# Substitutions in a minibinder against a pneumococcal glycosyltransferase

The target is a putative glycosyltransferase from Streptococcus pneumoniae.

Target sequence: MFGGGAYITFVDSDDWLEHDALDRLYGALKKENADISIGRYNSYDETRYVYMTYVTDPDDSLEVIEGKAIMDREGVEEVRNGNWTVAVLKLFKRELLQDLPFPIGKIAEDTYWTWKVLLRASRIVYLNRCVYWYRVGLSDTLSNTWSEKRMYDEIGAREEKIAILASSDYDLTNHILIYKNRLQRVIAKLEEQNMQFTEIYRRMMEKLSLLP

Starting minibinder: MYREIKKLTKKAAKKYGVNANNVVDPPVDIVESMGLNFSEEQIEEIIDEILDLLAAGAKSDDEFVDIPTGNNEHFRFPTKQVQKLMKKEGEEDS

Here is the predicted structure of the unmutated complex.
């Protein structure tokens, strides 16, 4: 009886999947009866000629995460390298995405969107295998361009997540750590650009002053 | 933490005799991949270990130098690039 929902995965145009990525993600999802399967990624920085993330010793092990632990784990992974924060790397049951459109007019859409899908999931399987390759480097894309809008959007997405999670009994430790880190990076970037006298700088400094 | 990593990397680069401007960015990415809740002393120790691994790797016959970041992941550098990063500043003997 496969009255099955379709599954959805995302791939950015500049990236590529491992040749067996979908078979592995689907196999893991079905074996563990999960709502989402998540793999790992490698990335190569074309400007520095380094692998910024490189998975070693993959053993194809499956880890199941359920219930409220899902968002605690999302926080842990965001501190590491963001495997759970991005929209790629994943195979989703289609019904999780119903009536949850990508945010219009936001830069860094994944940061506003993916955690909301994770909140709908009851059971996630995490596969210890690289399934995806990011390309980072000389293609000066909009994702590599800093702007006030990008700064506000990246900070705002994390504020929304923390506000929603704070209304429930979630462990906020890692979510607050990454938020603080991103504020500090934004502030440092503004200082490098001599923007200490701007409204955005004042606002970001005020936000930082409220954190432990 | 970002500013502390940059500052402490420049300090450590002097200790290794290498050009600080060449080495400052990899330690930022590497330390932040390990975690975001380190004391200044911990950051200094981590940076020293990173530079030790790069310096040892520059002398290696291996094709790559790997810097572990935890969770079975690492930054991977081609050894020739590490040799460029760790080249002693001010030396003219080639």
């Amino acid at each position: 009886m496969f009255g099955g929902g379709a599954y959805i995965t995302f791939v950015d145009s500049d990236d590529w999947l491992e040749h067996d990525a979908l078979d592995r993600l689907y196999g893991a999802l079905k074996k563990e009866n999960a709502d989402i399967s998540i793999g790992r990624y490698n990335s190569y920085d074309e400007t520095r000629y380094v692998y910024m993330t490189y998975v070693t010793d993959p053993d194809d092990s499956l880890e199941v995460i359920e219930g409220k632990a899902i968002m605690d784990r999302e926080g842990v992974e965001e501190v590491r390298n963001g495997n759970w924060t991005v929209a790629v790397l994943k195979l989703f049951k289609r019904e999780l995405l119903q009536d949850l459109p990508f945010p219009i007019g936001k830069i860094a859409e994944d940061t506003y969107w993916t955690w909301k899908v994770l909140l709908r999931a009851s059971r996630i399987v995490y596969l210890n295998r690289c399934v995806y390759w990011y390309r980072v480097g000389l293609s000066d894309t909009l994702s590599n361009t800093w702007s006030e809008k990008r700064m506000y959007d990246e900070i705002g997405a994390r504020e929304e997540k923390i506000a929603i999670l704070a209304s429930s009994d979630y462990d906020l430790t890692n979510h607050i750590l990454i938020y603080k880190n991103r504020l500090q990076r934004v502030i440092a970037k503004l200082e490098e650009q001599n923007m200490q006298f701007t409204e955005i700088y004042r606002r970001m400094m005020e936000k930082l002053s409220l954190l432990p | 933490m970002y500013r502390e990593i940059k500052k402490l990397t420049k300090k450590a680069a002097k200790k290794y005799g290498v050009n600080a401007n060449n080495v400052v960015d990899p330690p930022v990415d590497i330390v932040e991949s390990m975690g975001l809740n380190f004391s200044e002393e911990q950051i200094e120790e981590i940076i020293d270990e990173i530079l030790d691994l790069l310096a040892a790797g520059a002398k290696s016959d291996d094709e790559f130098v790997d810097i572990p970041t935890g969770n079975n992941e690492h930054f991977r550098f081609p050894t020739k690039q590490v040799q460029k990063l760790m080249k002693k500043e001010g030396e003219e003997d080639s």

All structures and binding outcomes described here are computed predictions, and none is an experimental measurement.

## Mutant 1: R76->Y

The substitution R76->Y is predicted to weaken binding relative to the template, meaning the best design so far, here the starting sequence. R76, in the binder's second strand, pairs its backbone with target Y51 and lies against target Y51 and Y54. Arginine's long chain and flat, charged tip generally suit aromatic neighbours. With tyrosine the binder cannot be placed reliably, so its new contacts are unknown. The template keeps R76.

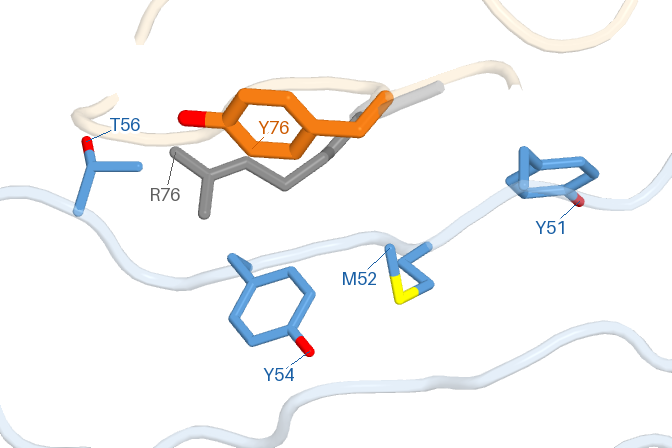
R76->Y is shown beside target Y51, M52, Y54 and T56, with the old side chain gray, the new one orange and the target's residues blue. Here and below, any dashes link polar atoms that lie close in one sampled model; the text counts only contacts that most of the models share.

## Mutant 2: T69->I and N72->Q

With T69->I and N72->Q together, the modelled interaction gets stronger. In the binder's first strand, T69 has no lasting contact with the target, whereas the more hydrophobic I69 grazes target M52 and N81. In the following loop, Q72 preserves the backbone hydrogen bonds to target T56. Its longer side chain adds hydrogen bonds to target R40, N128 and the backbone of D57. This pair alone cannot show which substitution matters, and both enter the template.

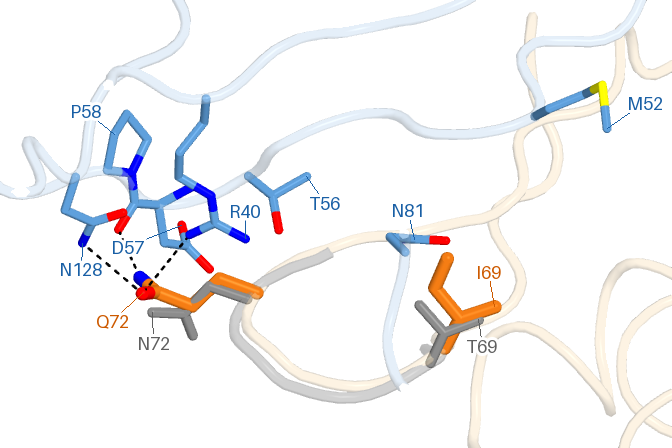
N72->Q and T69->I are shown with target R40, M52, T56, D57, N81 and N128.

## Mutant 3: Q72->F

Q72->F is expected to reduce affinity. Phenylalanine keeps the loop's backbone pairing with target T56 and rests against target N128, but glutamine's other hydrogen bonds disappear. Binder N71 also loses its backbone bond to target R40. A bulky nonpolar ring probably fits poorly among these polar groups, and Q72 stays.

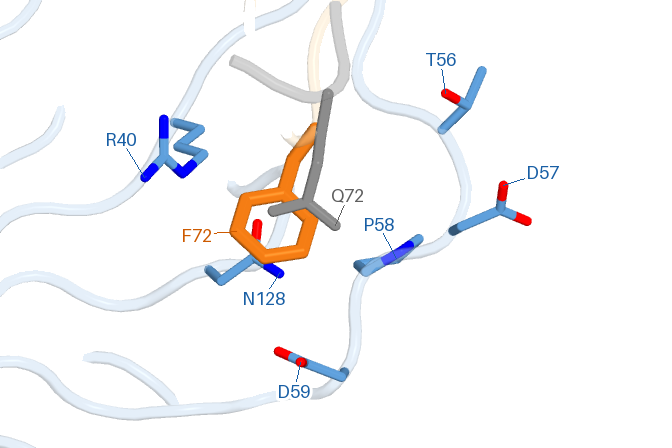
Q72->F is shown with target R40, T56, D57 and N128.

## Mutant 4: H74->Y

Predicted binding is essentially unchanged by H74->Y. In the second strand, H74 pairs its backbone with target Y54, while its side chain touches and hydrogen bonds to target T56. Tyrosine retains the pairing and the packing but not the side-chain bond. Binder Q72 also loses a bond to T56, and binder E32 stops packing against target R185. These losses appear tolerable, but without a gain the template keeps H74.

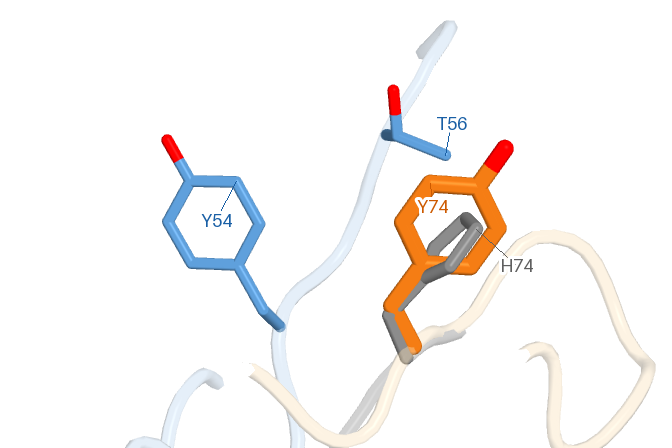
H74->Y is shown beside target Y54 and T56.

## Mutant 5: R3->I and R76->M

Combining R3->I with R76->M is predicted to weaken binding. In the first helix, R3 forms a salt bridge with target E191, while uncharged I3 finds no steady partner. M76 reproduces arginine's backbone pairing with target Y51 and its packing against Y51 and Y54. Binder E32 loses its packing against target R185. Removing either positive charge could be responsible, and neither substitution is carried forward.

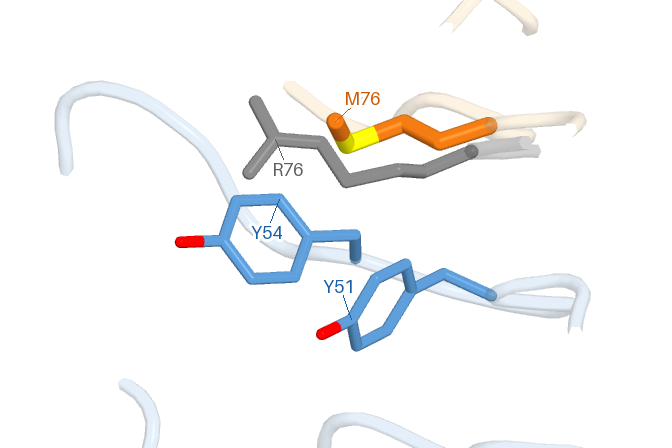
R76->M is shown beside target Y51 and Y54.

## Mutant 6: Q81->I

Q81->I leaves the expected affinity about where it was. Q81, in the binder's fourth helix, hydrogen bonds to the backbone of target R48 and Y49. Isoleucine cannot do this and instead leans on Y49, while binder E32 again loses its packing against target R185. Hydrophobic contact may compensate for the missing polar bonds. The template retains Q81.

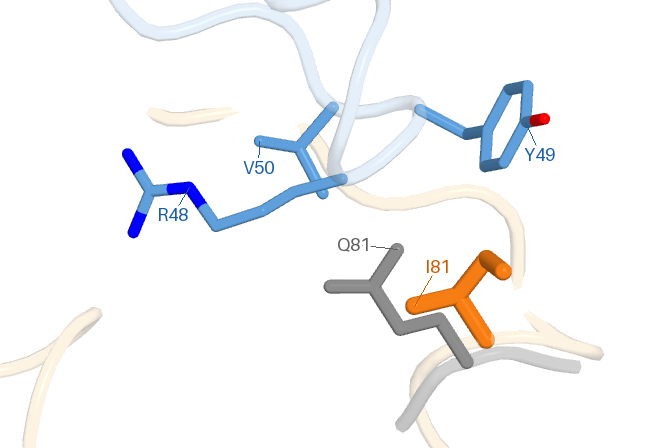
Q81->I is shown with target R48, Y49 and V50.

## Mutant 7: Q72->N

After Q72->N, the modelled interaction is about as strong as before. The shorter amide gives up the hydrogen bonds to target R40, N128 and D57, while the backbone bonds to target T56 persist. Because this mutant differs from the start only by T69->I, it suggests that I69 supplies most of the gain in mutant 2, although its light contacts hardly explain why. The template keeps Q72.

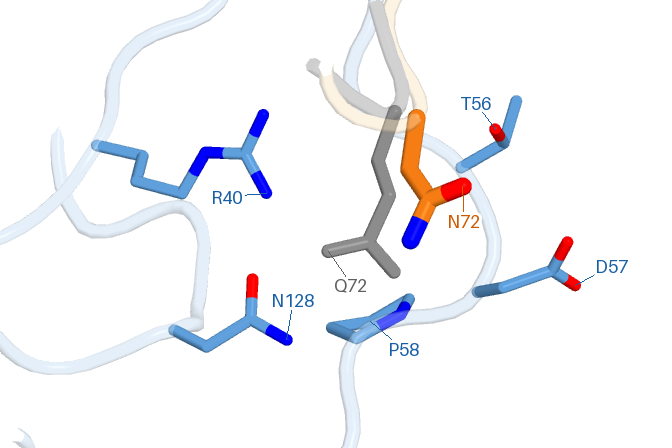
Q72->N is shown with target R40, T56, D57 and N128.

## Mutant 8: L36->W and H74->W

The pair L36->W and H74->W is expected to reduce affinity sharply. Binder loop residue L36 sits against target V79, L177, I178 and N181, a largely hydrophobic patch well suited to leucine, while H74 meets target Y54 and T56. The mutant has no dependable docked arrangement. Tryptophan may crowd either site, but the two effects cannot be separated. The template is unchanged.

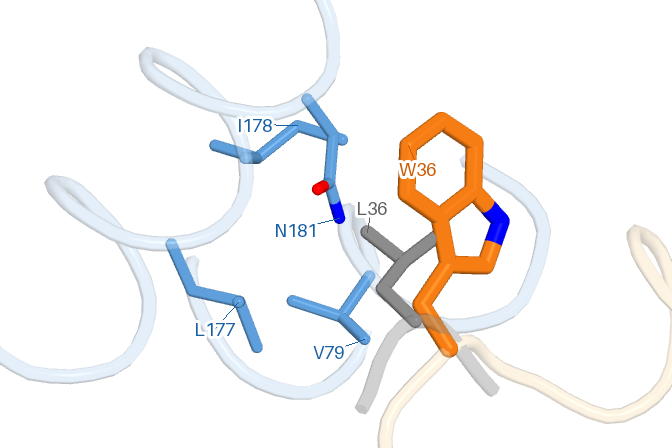
L36->W is shown with target V79, L177, I178 and N181.

## Mutant 9: H74->F

With H74->F, the modelled interaction gets weaker. Phenylalanine maintains the backbone pairing with target Y54 and the packing against target T56, but cannot form histidine's hydrogen bond to T56. Binder E32 also stops packing against target R185. Tyrosine loses these contacts too without a predicted penalty, so they do not explain the difference. H74 remains in the template.

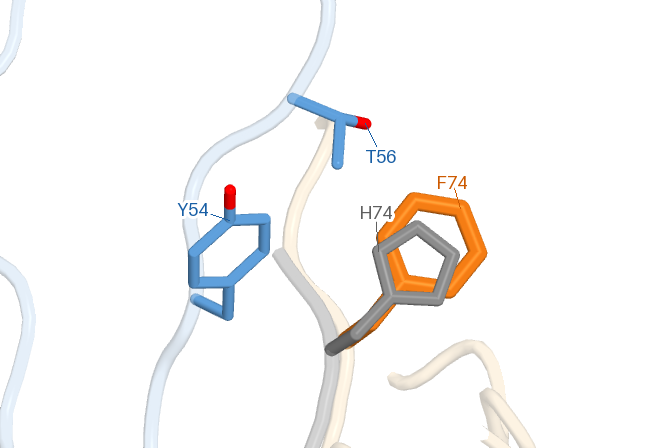
H74->F is shown beside target Y54 and T56.

## Mutant 10: R76->S

R76->S is predicted to weaken binding greatly. No trustworthy complex emerges, so serine's contacts cannot be described, but it is probably too short to cover target Y51 and Y54 as arginine does. Together with the tyrosine result, this suggests that the site prefers a long, flexible side chain. Methionine fits that reading in at least preserving the contacts. R76 stays.

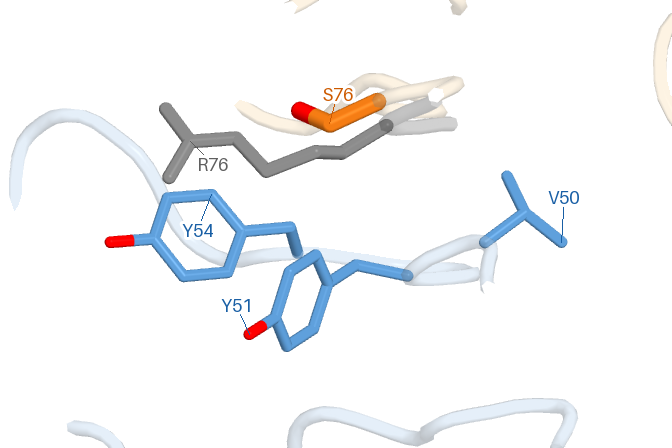
R76->S is shown with target V50, Y51 and Y54.

## Mutant 11: N71->Y and F75->V

Together, N71->Y and F75->V make little difference to predicted binding. In the loop, Y71 keeps the backbone bond to target R40 but loses asparagine's contact with target R80. In the second strand, the smaller V75 still touches target M52 but no longer reaches V50. The binder's Y2, K6 and E32 also lose contacts with target A188, E192 and R185, respectively. Why so little changes overall is unclear, and neither substitution is kept.

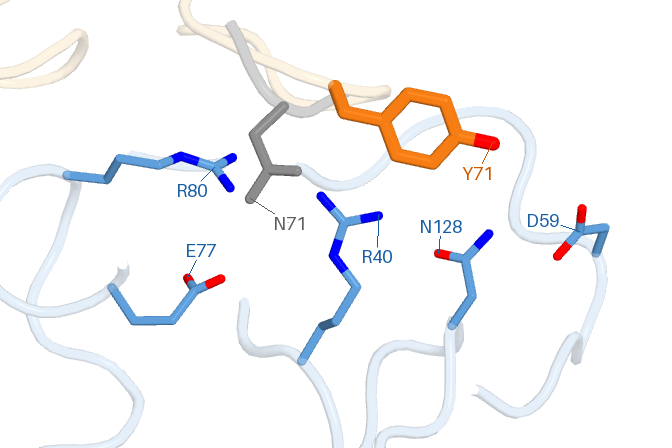
N71->Y is shown with target R40, E77, R80 and N128.

## Mutant 12: E73->R

The charge reversal E73->R is expected to enhance affinity. In the second strand, E73 forms a salt bridge with target R40, touches T53 and hydrogen bonds to N81. Arginine lies against target T53 and N81 and reaches the backbone of target R80 with a hydrogen bond.

This fit may outweigh placing a positive charge near target R40, which would normally be unfavorable. The same Y2, K6 and E32 contacts vanish as in mutant 11, suggesting that they are dispensable. R73 joins the template.

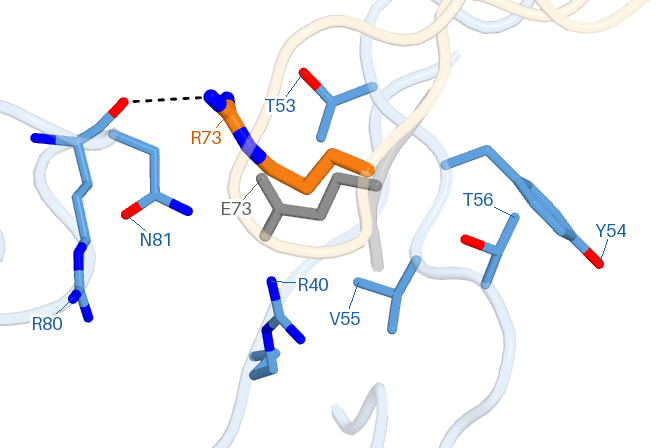
E73->R is shown with target R40, T53, R80 and N81.

## Mutant 13: R73->H

The modelled interaction gets much weaker with R73->H. Histidine lies against target T53, Y54 and V55, losing arginine's contacts with target R80 and N81. The binder shifts, its F75 leaves target V50, and its Q81 loses the bond to target R48. Histidine, like glutamate, probably lacks the reach to engage the R80 backbone, and its rigid ring may also disturb the strand's fit. The template keeps R73.

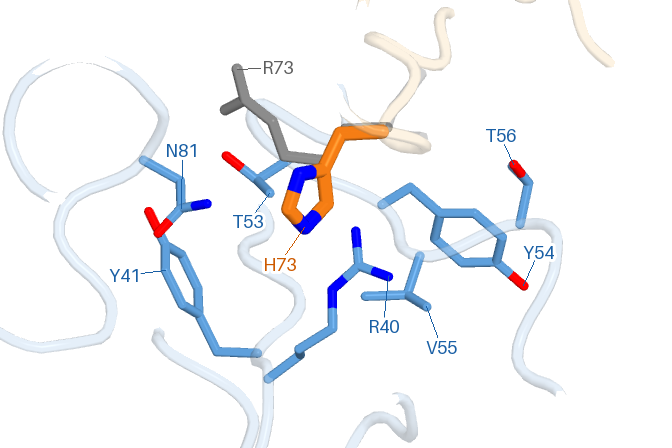
R73->H is shown with target R40, T53, Y54, V55 and N81.

## Mutant 14: H74->A

H74->A is predicted to strengthen binding. Alanine retains the backbone pairing with target Y54 but gives up all contact with target T56, and binder D29 stops touching target M52. Lost contacts alone do not explain a gain. Since none of the aromatic replacements improves on histidine, one possibility is that a small side chain lets the paired strands settle more comfortably. A74 is carried forward.

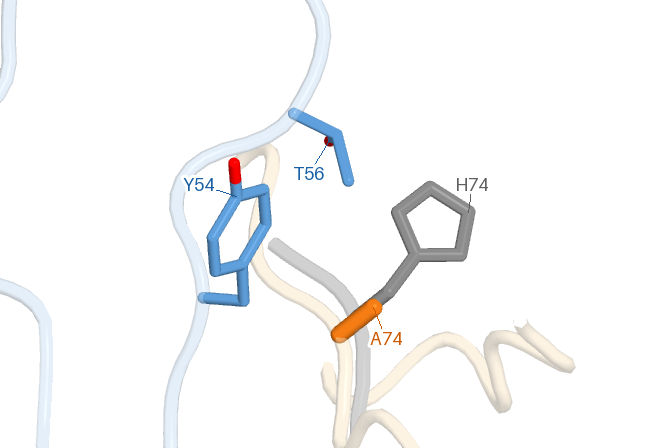
H74->A is shown beside target Y54 and T56.

## Mutant 15: F64->V

F64->V is expected to reduce affinity by a large margin. From the first strand, F64 rests against target Y51, whereas the shorter valine makes no persistent contact. The binder moves, separating its N37 from target N181 and its R73 from target T53. New contacts from binder R3, D29 and L36 to target E191, Y51 and I178, respectively, evidently do not compensate. The aromatic ring probably helps set the binder's orientation, and F64 stays.

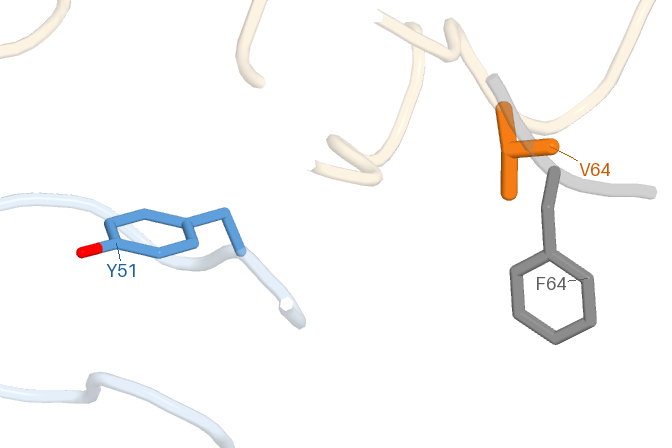
F64->V is shown beside target Y51.

## Mutant 16: D29->E and N37->T

When D29->E accompanies N37->T, the modelled interaction gets weaker. In the second helix, E29 preserves aspartate's salt bridge with target R48. In the following loop, T37 still hydrogen bonds to target N181, but loses asparagine's packing there and its bond to target Q184. Those losses offer a plausible cause, though the longer acid at position 29 could also contribute. Neither substitution is kept.

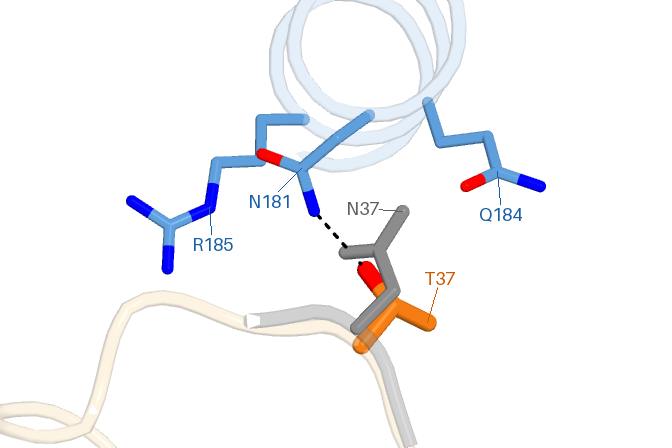
N37->T is shown with target N181, Q184 and R185.

## The best design: T69->I, N72->Q, E73->R and H74->A

Mutant 14 is the best of the series. It is predicted to bind far more strongly than the starting design, and its interface is modelled with confidence.

Final sequence: MYREIKKLTKKAAKKYGVNANNVVDPPVDIVESMGLNFSEEQIEEIIDEILDLLAAGAKSDDEFVDIPIGNQRAFRFPTKQVQKLMKKEGEEDS

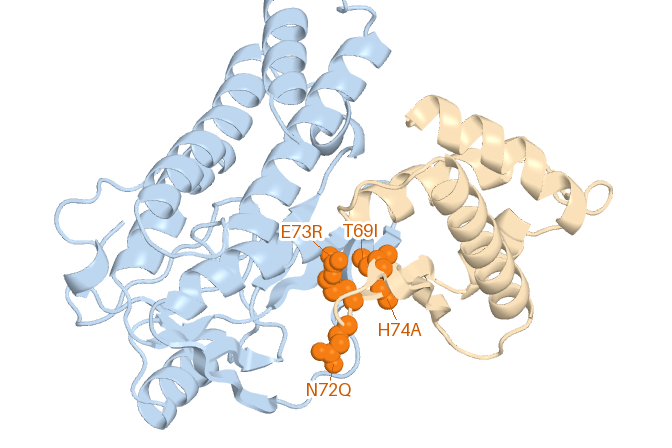
The whole final complex is shown with the target pale blue, the binder pale orange and the side chains that differ from the start as orange spheres.

## What this target wants from a binder

The predictions favor a binder that pairs its backbone with an exposed target strand, with binder positions 72, 74 and 76 bonding to target T56, Y54 and Y51. Around that pairing, they favor an aromatic ring at 64 against target Y51, a long arginine at 76 across Y51 and Y54, and another arginine at 73 reaching target R80 and N81. Alanine does best of the residues tried at 74, isoleucine appears helpful at 69, and either amide serves at 72. Binder positions 71, 75 and 81 tolerate the substitutions tried.

Beyond the strand, the favored design places hydrophobic L36 on target V79, the N37 amide beside target N181 and Q184, and acidic D29 and E32 opposite target R48 and R185. Their individual importance is less certain, because none is substituted alone.

The predictions argue against valine at 64, phenylalanine at 72 or 74, histidine at 73, and serine or tyrosine at 76. They also disfavor the pairs R3->I with R76->M, D29->E with N37->T, and especially bulky tryptophans at both 36 and 74.